# Designing a minibinder against Sporosarcina UreE

A surface that mixes charged side chains, nonpolar groups and exposed backbone poses a chemical problem: a binder must displace water from it while compensating the polar groups it covers. The site considered here, on the urease accessory protein UreE from Sporosarcina, is such a surface, assembled from helix, strands and loops.

Target sequence: MIVEEVLMNVRDLDPSKYESLHKEKVYLESAHLMKRIQRVETDHGREIGIRLKKPRDLEVGDILFMDDKNVILIDVLSDDLIIISPRTMLEMGTIAHQLGNRHLPAQFEDEDMLVQYDYLVEELLQEMGIPFKREERKVAKAFRHIGHSHD

Starting minibinder sequence: GYSEEQKEFMEEVVENEVLLTLDRMGGKKYLDLSRRERRQLYDKALDGFKNDHYYDSPEAIALFKKFYRRVIRRLQ

Predicted complex (target, then binder):
């Protein structure tokens, strides 16, 4: 089975319709959400070739197939993250600049900065005295370098 | 083995893994990579092909090497 486009996302489907469907999921590592061309396997053992023609990332809840009874959709495995919680704009600017210079992709939620776990990042944050925690979390979108993330 | 359609898909997988890896290496062109970086590119693309796409048989790995050379030739 080859899938060349995402039909829609679960967020755009009527909740009662979604609840009535049999769910079959593709569980991806978050880094694989940016792979427009990949061979994957569903939680039912079905092989799917993803070959998206449009330049976009996959997102959690993206629907690859749907008929009257069944839906096949994207989900994600948890990431080992560092959640950085700078106390001031100066702290946020400083750590974002430092990690950007190291080419580390990041996401931002409210006043937090999220990066994938790296012991060197943990050591840097400890040295700078910037509050952080390490946490397993599902992210809805891929981590991308700034020069590529806006397609 | 693999059908011609399956081989075409496999080569597209190889190309995509190469392009993603180049992007992660700072968006460098292949010709601008050092010898070490070229080895890293090959190893990362092969790892993705084998482990993320489940092409881990000896036949698939032989096809990877062929497709990798074609992809690199096209990027030069």
């Amino acid at each position: 089975m080859i899938v060349e486009e995402v039909l829609m996302n679960v967020r755009d489907l009527d909740p009662s319709k979604y609840e009535s469907l049999h769910k079959e999921k593709v569980y991806l590592e978050s880094a694989h959400l940016m792979k427009r061309i990949q061979r994957v396997e569903t939680d039912h053992g079905r092989e799917i070739g993803i070959r998206l023609k449009k330049p976009r990332d996959l997102e959690v809840g993206d629907i690859l197939f749907m008929d009257d009874k069944n839906v096949i959709l994207i989900d994600v495995l948890s990431d080992d993250l560092i959640i950085i919680s700078p106390r001031t704009m100066l702290e946020m600017g400083t750590i974002a600049h430092q990690l950007g210079n190291r080419h580390l992709p990041a996401q931002f939620e409210d006043e937090d900065m999220l990066v994938q776990y790296d012991y060197l990042v943990e050591e840097l944050l400890q040295e700078m005295g910037i509050p952080f925690k390490r946490e397993e979390r599902k992210v809805a979108k891929a981590f991308r370098h700034i020069g590529h993330s806006h397609d | 083995g693999y059908s011609e359609e399956q081989k075409e898909f496999m080569e597209e997988v190889v190309e995509n893994e190469v392009l993603l890896t180049l992007d992660r290496m700072g968006g460098k062109k292949y010709l601008d990579l050092s010898r070490r970086e070229r080895r890293q590119l090959y190893d990362k693309a092969l790892d993705g092909f084998k482990n993320d796409h489940y092409y881990d048989s000896p036949e698939a790995i032989a096809l990877f090497k062929k497709f990798y050379r074609r992809v690199i030739r096209r990027l030069q």

Every structure and binding effect described here is computed rather than measured. Each mutant is made from, and compared with, the baseline, meaning the best design so far. The first baseline is the starting design, which has no reliably modelled position on the target, so its contacts are unknown.

## The binder's loop at position 55

Y55F removes the hydroxyl from Tyr55, in a loop of the binder. Could it give the binder a tighter predicted hold on the target?

Prediction: No, a looser hold is expected. This mutant cannot be placed reliably either, so contacts offer no explanation.

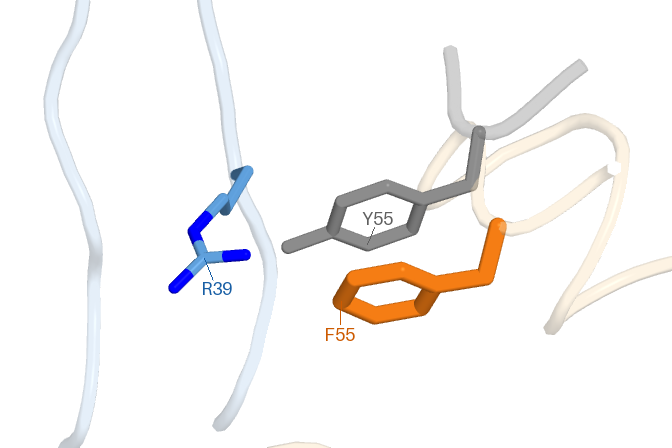
Y55F near target Arg39, with the old side chain gray, the new one orange and target residues blue, as in all the close-ups. These views use one predicted model apiece and draw its polar contacts as dashes; the text follows the consensus of the predictions, so the two can differ.

Y55L replaces the same tyrosine with a branched aliphatic side chain. Does this mutant retain less predicted affinity than the baseline?

Prediction: Yes, it is computed to retain less, and its placement is uncertain. Since neither nonpolar replacement matches tyrosine, the hydroxyl may be useful.

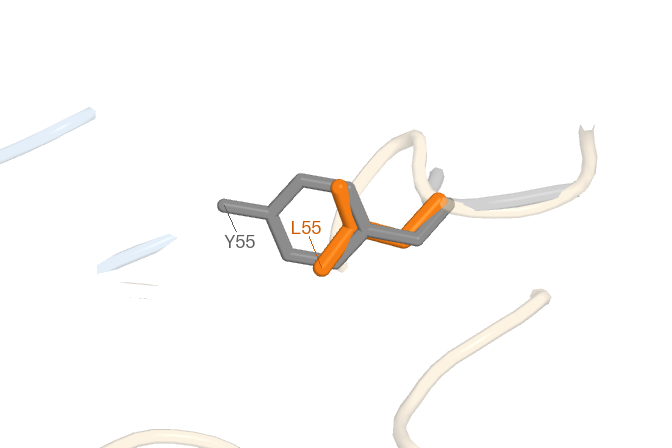
Y55L, with the old binder laid onto the new pose and no target residue close enough to draw.

## The binder's first helix and nearby loop contacts

E12F exchanges the acidic Glu12, in the binder's first helix, for an aromatic residue. Does it compromise modelled binding relative to the baseline?

Prediction: Yes, modelled binding suffers. Lost charge or added bulk could be responsible, but there is no dependable structure to distinguish them.

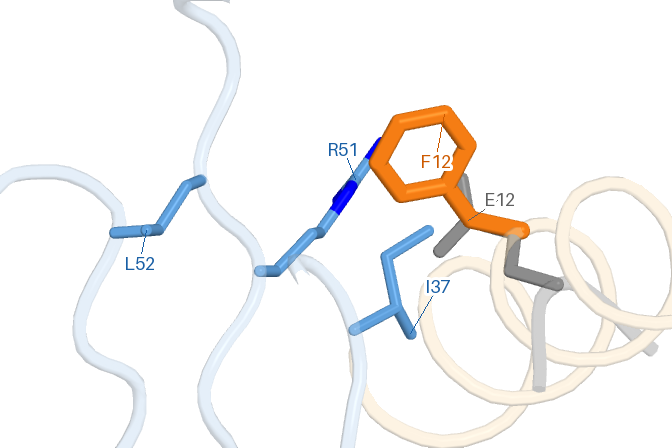
E12F beside target Ile37, Arg51 and Leu52.

L20F puts an aromatic ring in place of Leu20, farther along that helix. Is its predicted effect affinity-enhancing, affinity-reducing or neutral?

Prediction: Affinity-enhancing, and L20F joins the baseline. The binder now takes a well-defined position, with its Phe20 against target Ala31, Met34 and Lys35. The broad ring probably covers these nonpolar groups, including the lysine's hydrocarbon stem, better than leucine can.

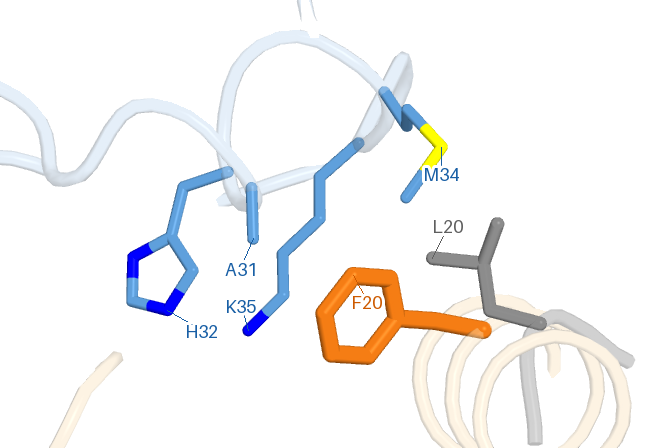
L20F among target Ala31, His32, Met34 and Lys35.

E17Q+Y54E neutralizes binder Glu17, which forms a salt bridge with target Lys35, and puts an acid at binder Tyr54, a loop residue that grazes target Arg39. How does this mutant compare with the baseline in predicted affinity?

Prediction: It falls short of the baseline. The complex is no longer modelled with confidence. Glutamine cannot form the salt bridge, but the loss cannot be assigned to either substitution alone.

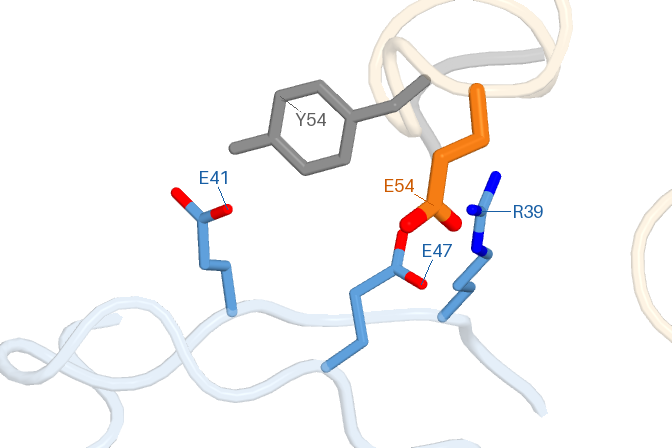
Y54E near target Arg39, Glu41 and Glu47, with the mutant laid onto the earlier design's pose.

E12W replaces binder Glu12, which in this baseline rests against target Ile37 and pairs with the charge of target Arg51. Is the target expected to be bound less tightly afterward?

Prediction: Yes, far less tightly, with no reliable placement. Both aromatic residues tried here fare poorly, suggesting that the position needs an acid, a smaller side chain or both.

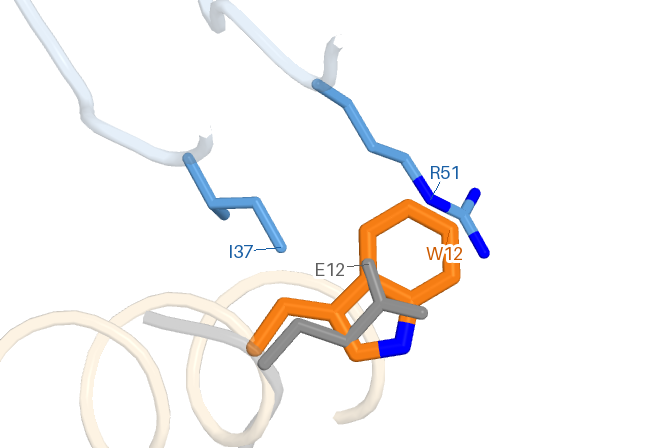
E12W near target Ile37 and Arg51, with the mutant laid onto the earlier design's pose.

E17I swaps binder Glu17, the salt-bridge partner of target Lys35, for a nonpolar residue. Could it tighten the modelled hold on the target?

Prediction: No, the modelled hold stays similar, and the baseline keeps Glu17. Binder Ile17 makes no lasting contact. Binder Phe20 gains contact with target His32, while binder Asp23 meets target Met34 and hydrogen-bonds through its backbone to target His145. Meanwhile, binder Phe9 leaves target Ile2 and Gly49, and binder Glu12 leaves target Ile37. Gains at one end of the helix may offset losses at the other.

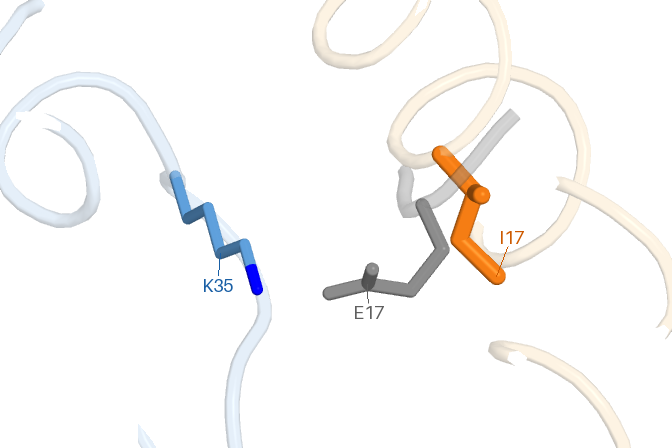
E17I beside target Lys35.

## Around the target's strands

H53N shrinks His53, in the binder's second helix. The histidine lies against target Gln38 and hydrogen-bonds with target Arg39, with the backbone of each taking part. Does this mutant retain less computed affinity than the baseline?

Prediction: No, it is computed to have far more, and H53N is carried forward. Binder Asn53 keeps the hydrogen bonding but drops the contact with target Gln38, and binder Glu17 now nestles against target Lys35. The compact amide may let the binder sit more comfortably along the strand.

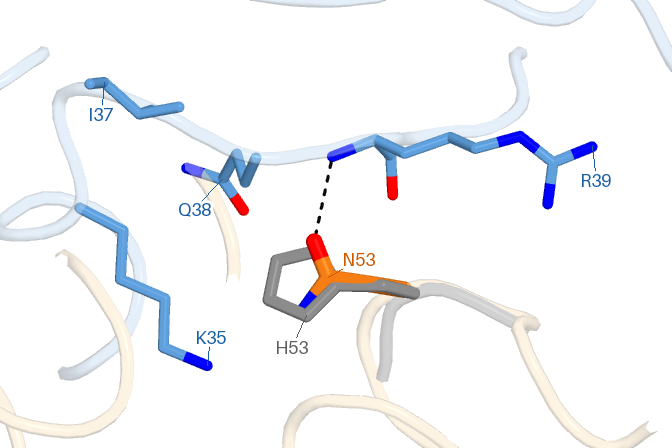
H53N with target Lys35, Ile37, Gln38 and Arg39.

F20H+N53L puts a polar ring at binder Phe20, which covers target Ala31, Met34 and Lys35, and a nonpolar branch at binder Asn53, which hydrogen-bonds with target Arg39. Does the pair compromise predicted binding?

Prediction: Yes, severely, and the binder's position becomes uncertain. Poorer nonpolar coverage and a disturbed fit at the strand are both plausible, but their shares cannot be separated.

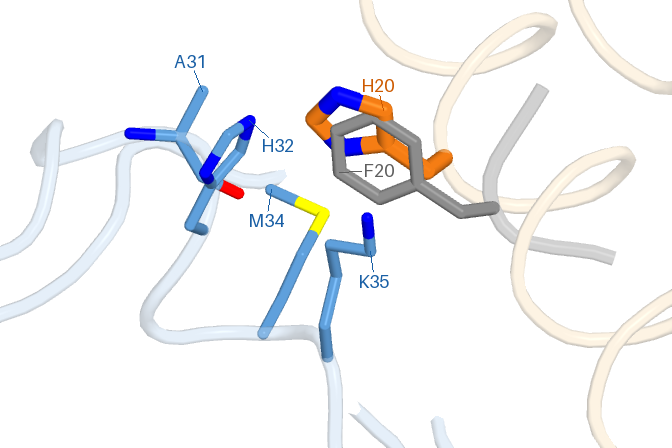
F20H with target Ala31, His32, Met34 and Lys35.

E12D+Y54G shortens binder Glu12, which contacts target Ile37 and Arg51, and removes the side chain of binder Tyr54. In this baseline, the tyrosine lies against target Val40 and Glu41, and its backbone hydrogen-bonds to target Arg39. Is the pair predicted to be affinity-enhancing, affinity-reducing or neutral?

Prediction: Affinity-enhancing, and both substitutions enter the baseline. Binder Asp12 preserves the contact with target Ile37 and the salt bridge to target Arg51. Binder Gly54 only brushes target Arg39, while binder Phe9 gains contact with target Ile50. A shorter acid or a more flexible loop might improve the helix's seating, though neither can be credited alone.

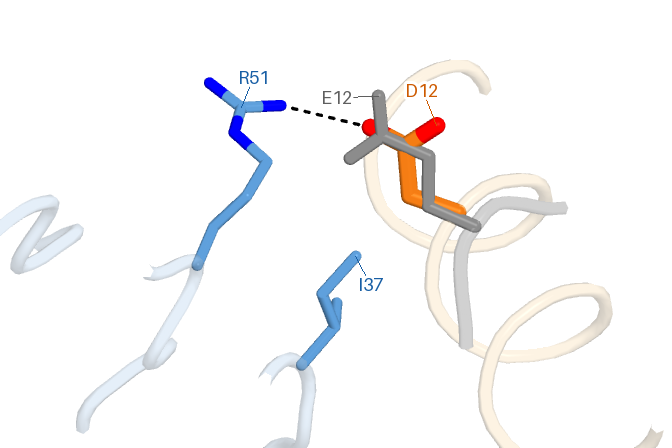
E12D beside target Ile37 and Arg51.

N53Q adds a methylene group to binder Asn53, which now both rests against and hydrogen-bonds with target Arg39. How does the mutant's expected affinity compare with the baseline's?

Prediction: It falls far short. Binder Gln53 keeps the hydrogen bonding but leans on target Gln38 instead, and binder Glu17 loses its close packing with target Lys35. Histidine gives a similar arrangement, suggesting that longer side chains shift the fit unfavorably even when hydrogen bonds survive.

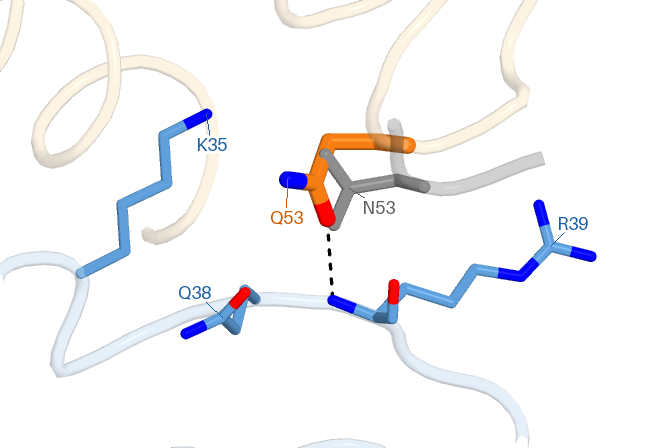
N53Q with target Lys35, Gln38 and Arg39.

F9L+N53W shrinks binder Phe9, which spans target Ile37, Gln38, Gly49, Ile50 and Arg51, and enlarges binder Asn53 beside target Arg39. Will the modelled target be bound less tightly?

Prediction: Yes, much less tightly, and no trustworthy complex emerges. Leucine may underfill the ring's site and tryptophan may crowd the strand, but neither effect is isolated.

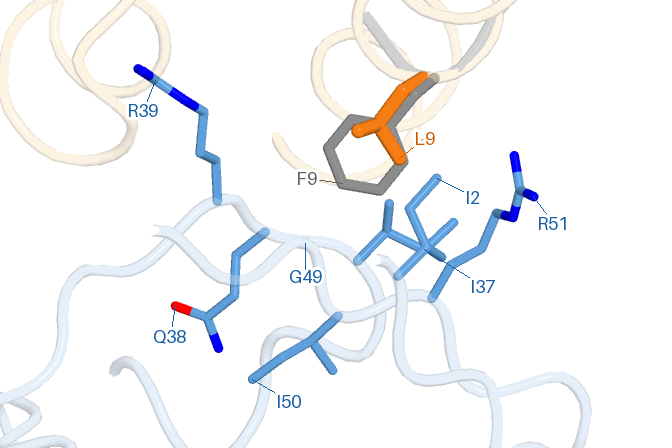
F9L near target Ile2, Ile37, Gln38, Arg39, Gly49, Ile50 and Arg51, with the mutant laid onto the earlier design's pose.

## The length of the binder's first helix

E5R reverses the charge of binder Glu5, which has no persistent contact with the target. Could it give a tighter predicted hold?

Prediction: No, the predicted hold stays similar, and the baseline is unchanged. Binder Arg5 also finds no steady partner, which probably explains why charge matters little here.

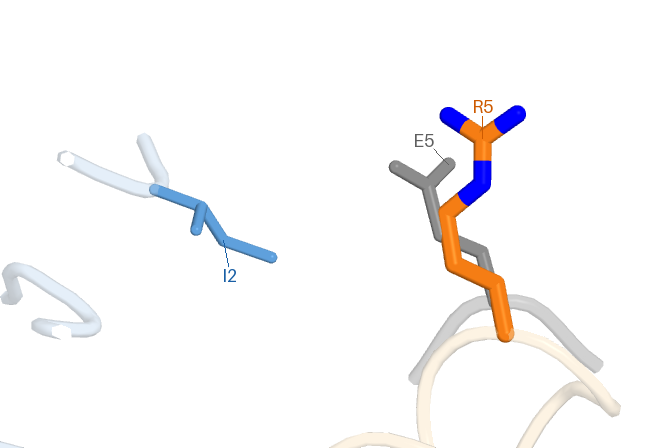
E5R near target Ile2.

F9R+N16Y puts a charge at binder Phe9, which lies across the target's strands, and a large ring at binder Asn16, which touches target Ile37 and hydrogen-bonds to its backbone. Does this mutant retain less predicted affinity than the baseline?

Prediction: Yes, far less, and it cannot be positioned reliably. The new arginine may be repelled by target Arg51, and tyrosine may not reproduce the amide's hydrogen bond. Either or both could account for the loss.

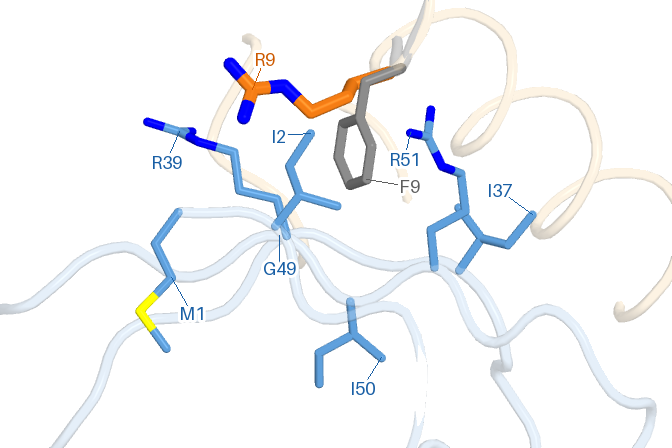
F9R near target residues including Ile37, Gly49, Ile50 and Arg51, with the mutant laid onto the earlier design's pose.

R24D puts a short acid at binder Arg24, which only skims target Ala31, Met34 and His145. Does it compromise computed binding?

Prediction: Yes, greatly. Binder Asp24 makes no stable contact, and the binder shifts on the target. Such light original contacts do not explain so large an effect, although altered electrostatics or aspartate's low helix propensity might contribute.

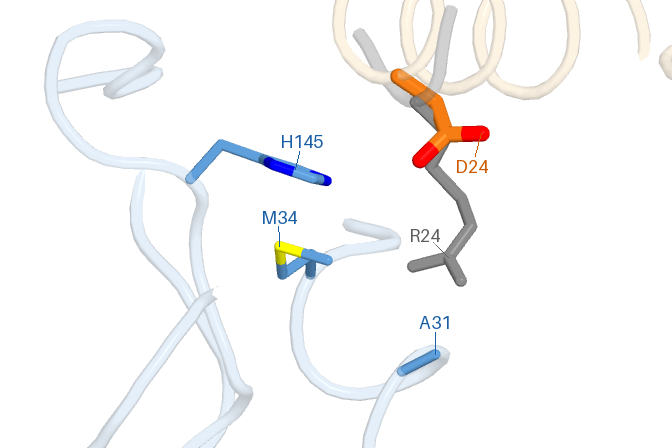
R24D near target Ala31, Met34 and His145.

N16E+F20D introduces acids at binder Asn16, the partner of target Ile37, and at binder Phe20, which covers target Ala31, Met34 and Lys35. Is the modelled effect affinity-enhancing, affinity-reducing or neutral?

Prediction: Affinity-reducing. Binder Glu16 still touches target Ile37, forms a salt bridge with target Arg36 and hydrogen-bonds to that arginine's backbone, but binder Asp20 has no lasting partner. Binder Glu5 gains contact with target Ile2, while binder Glu17 loses its packing against target Lys35. The new polar contacts may fail to repay the missing ring, though these substitutions are not tested separately.

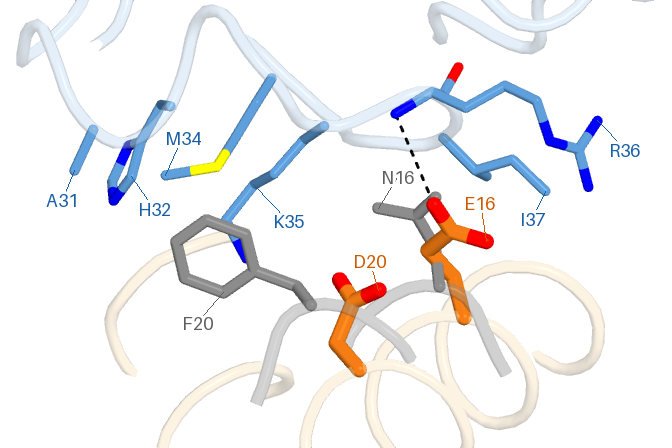
N16E+F20D with target Ala31, His32, Met34, Lys35, Arg36 and Ile37.

## The binder's loop beside target Arg39

Y55H puts a smaller, more polar ring at binder Tyr55, which lies against target Arg39. How does this mutant compare with the baseline in computed affinity?

Prediction: It falls short. Binder His55 makes only glancing contact with target Arg39. As phenylalanine and leucine also rank below tyrosine in the starting design, the full reach of ring plus hydroxyl may matter.

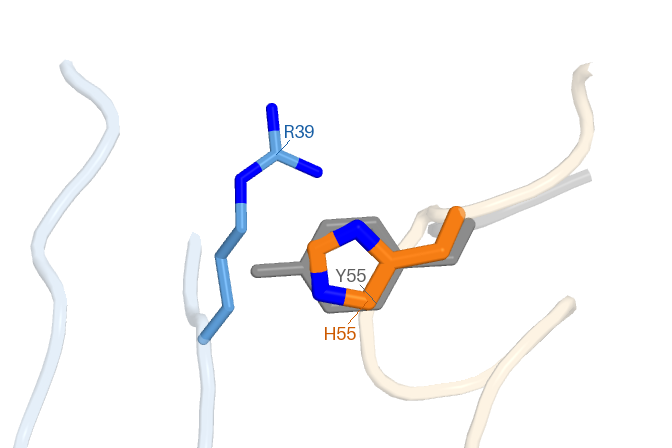
Y55H beside target Arg39.

## The whole interface

The best design overall carries E12D+L20F+H53N+Y54G. It is predicted to bind far better than the starting design, and its interface is modelled with confidence.

Final minibinder sequence: GYSEEQKEFMEDVVENEVLFTLDRMGGKKYLDLSRRERRQLYDKALDGFKNDNGYDSPEAIALFKKFYRRVIRRLQ

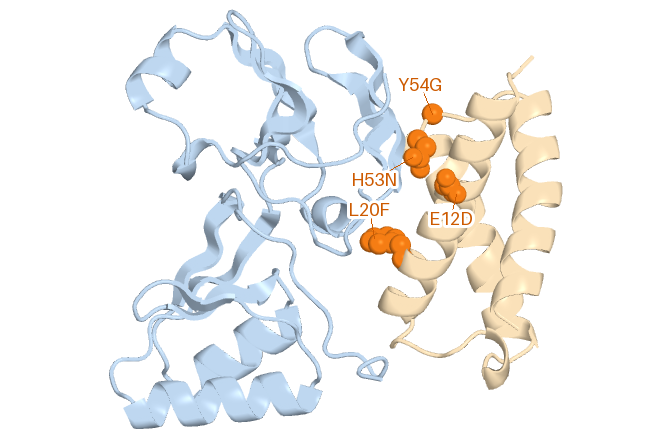
The final complex, with the target pale blue, the binder pale orange and the side chains that differ from the start shown as orange spheres.

The predictions favor aromatic anchors on the binder's first helix: Phe20 over target Ala31, Met34 and Lys35, and Phe9 across the target strands carrying Ile37 and Ile50. Between them, they favor an acid at binder position 12 facing target Arg51, and a small amide at binder position 16 reaching the backbone of target Ile37. Support for binder Phe9 and Asn16 is less direct, since each is changed only alongside another residue.

At target Arg39, the predictions favor a compact asparagine at binder position 53 and a tyrosine at 55, with glycine accommodated between them when paired with Asp12. Binder Glu17 and Asp52 both form salt bridges with target Lys35, and Asp52 also touches target His32. However, Glu17 can give way to isoleucine at little predicted cost, and Asp52 is untested.

In the binder, the predictions argue against aromatic bulk at position 12, histidine or glutamine at 53, giving up Phe20 or Tyr55, and aspartate in place of Arg24. Although the site is rich in positive charge, they favor well-placed acids and closely fitting side chains over simply making the binder more negative.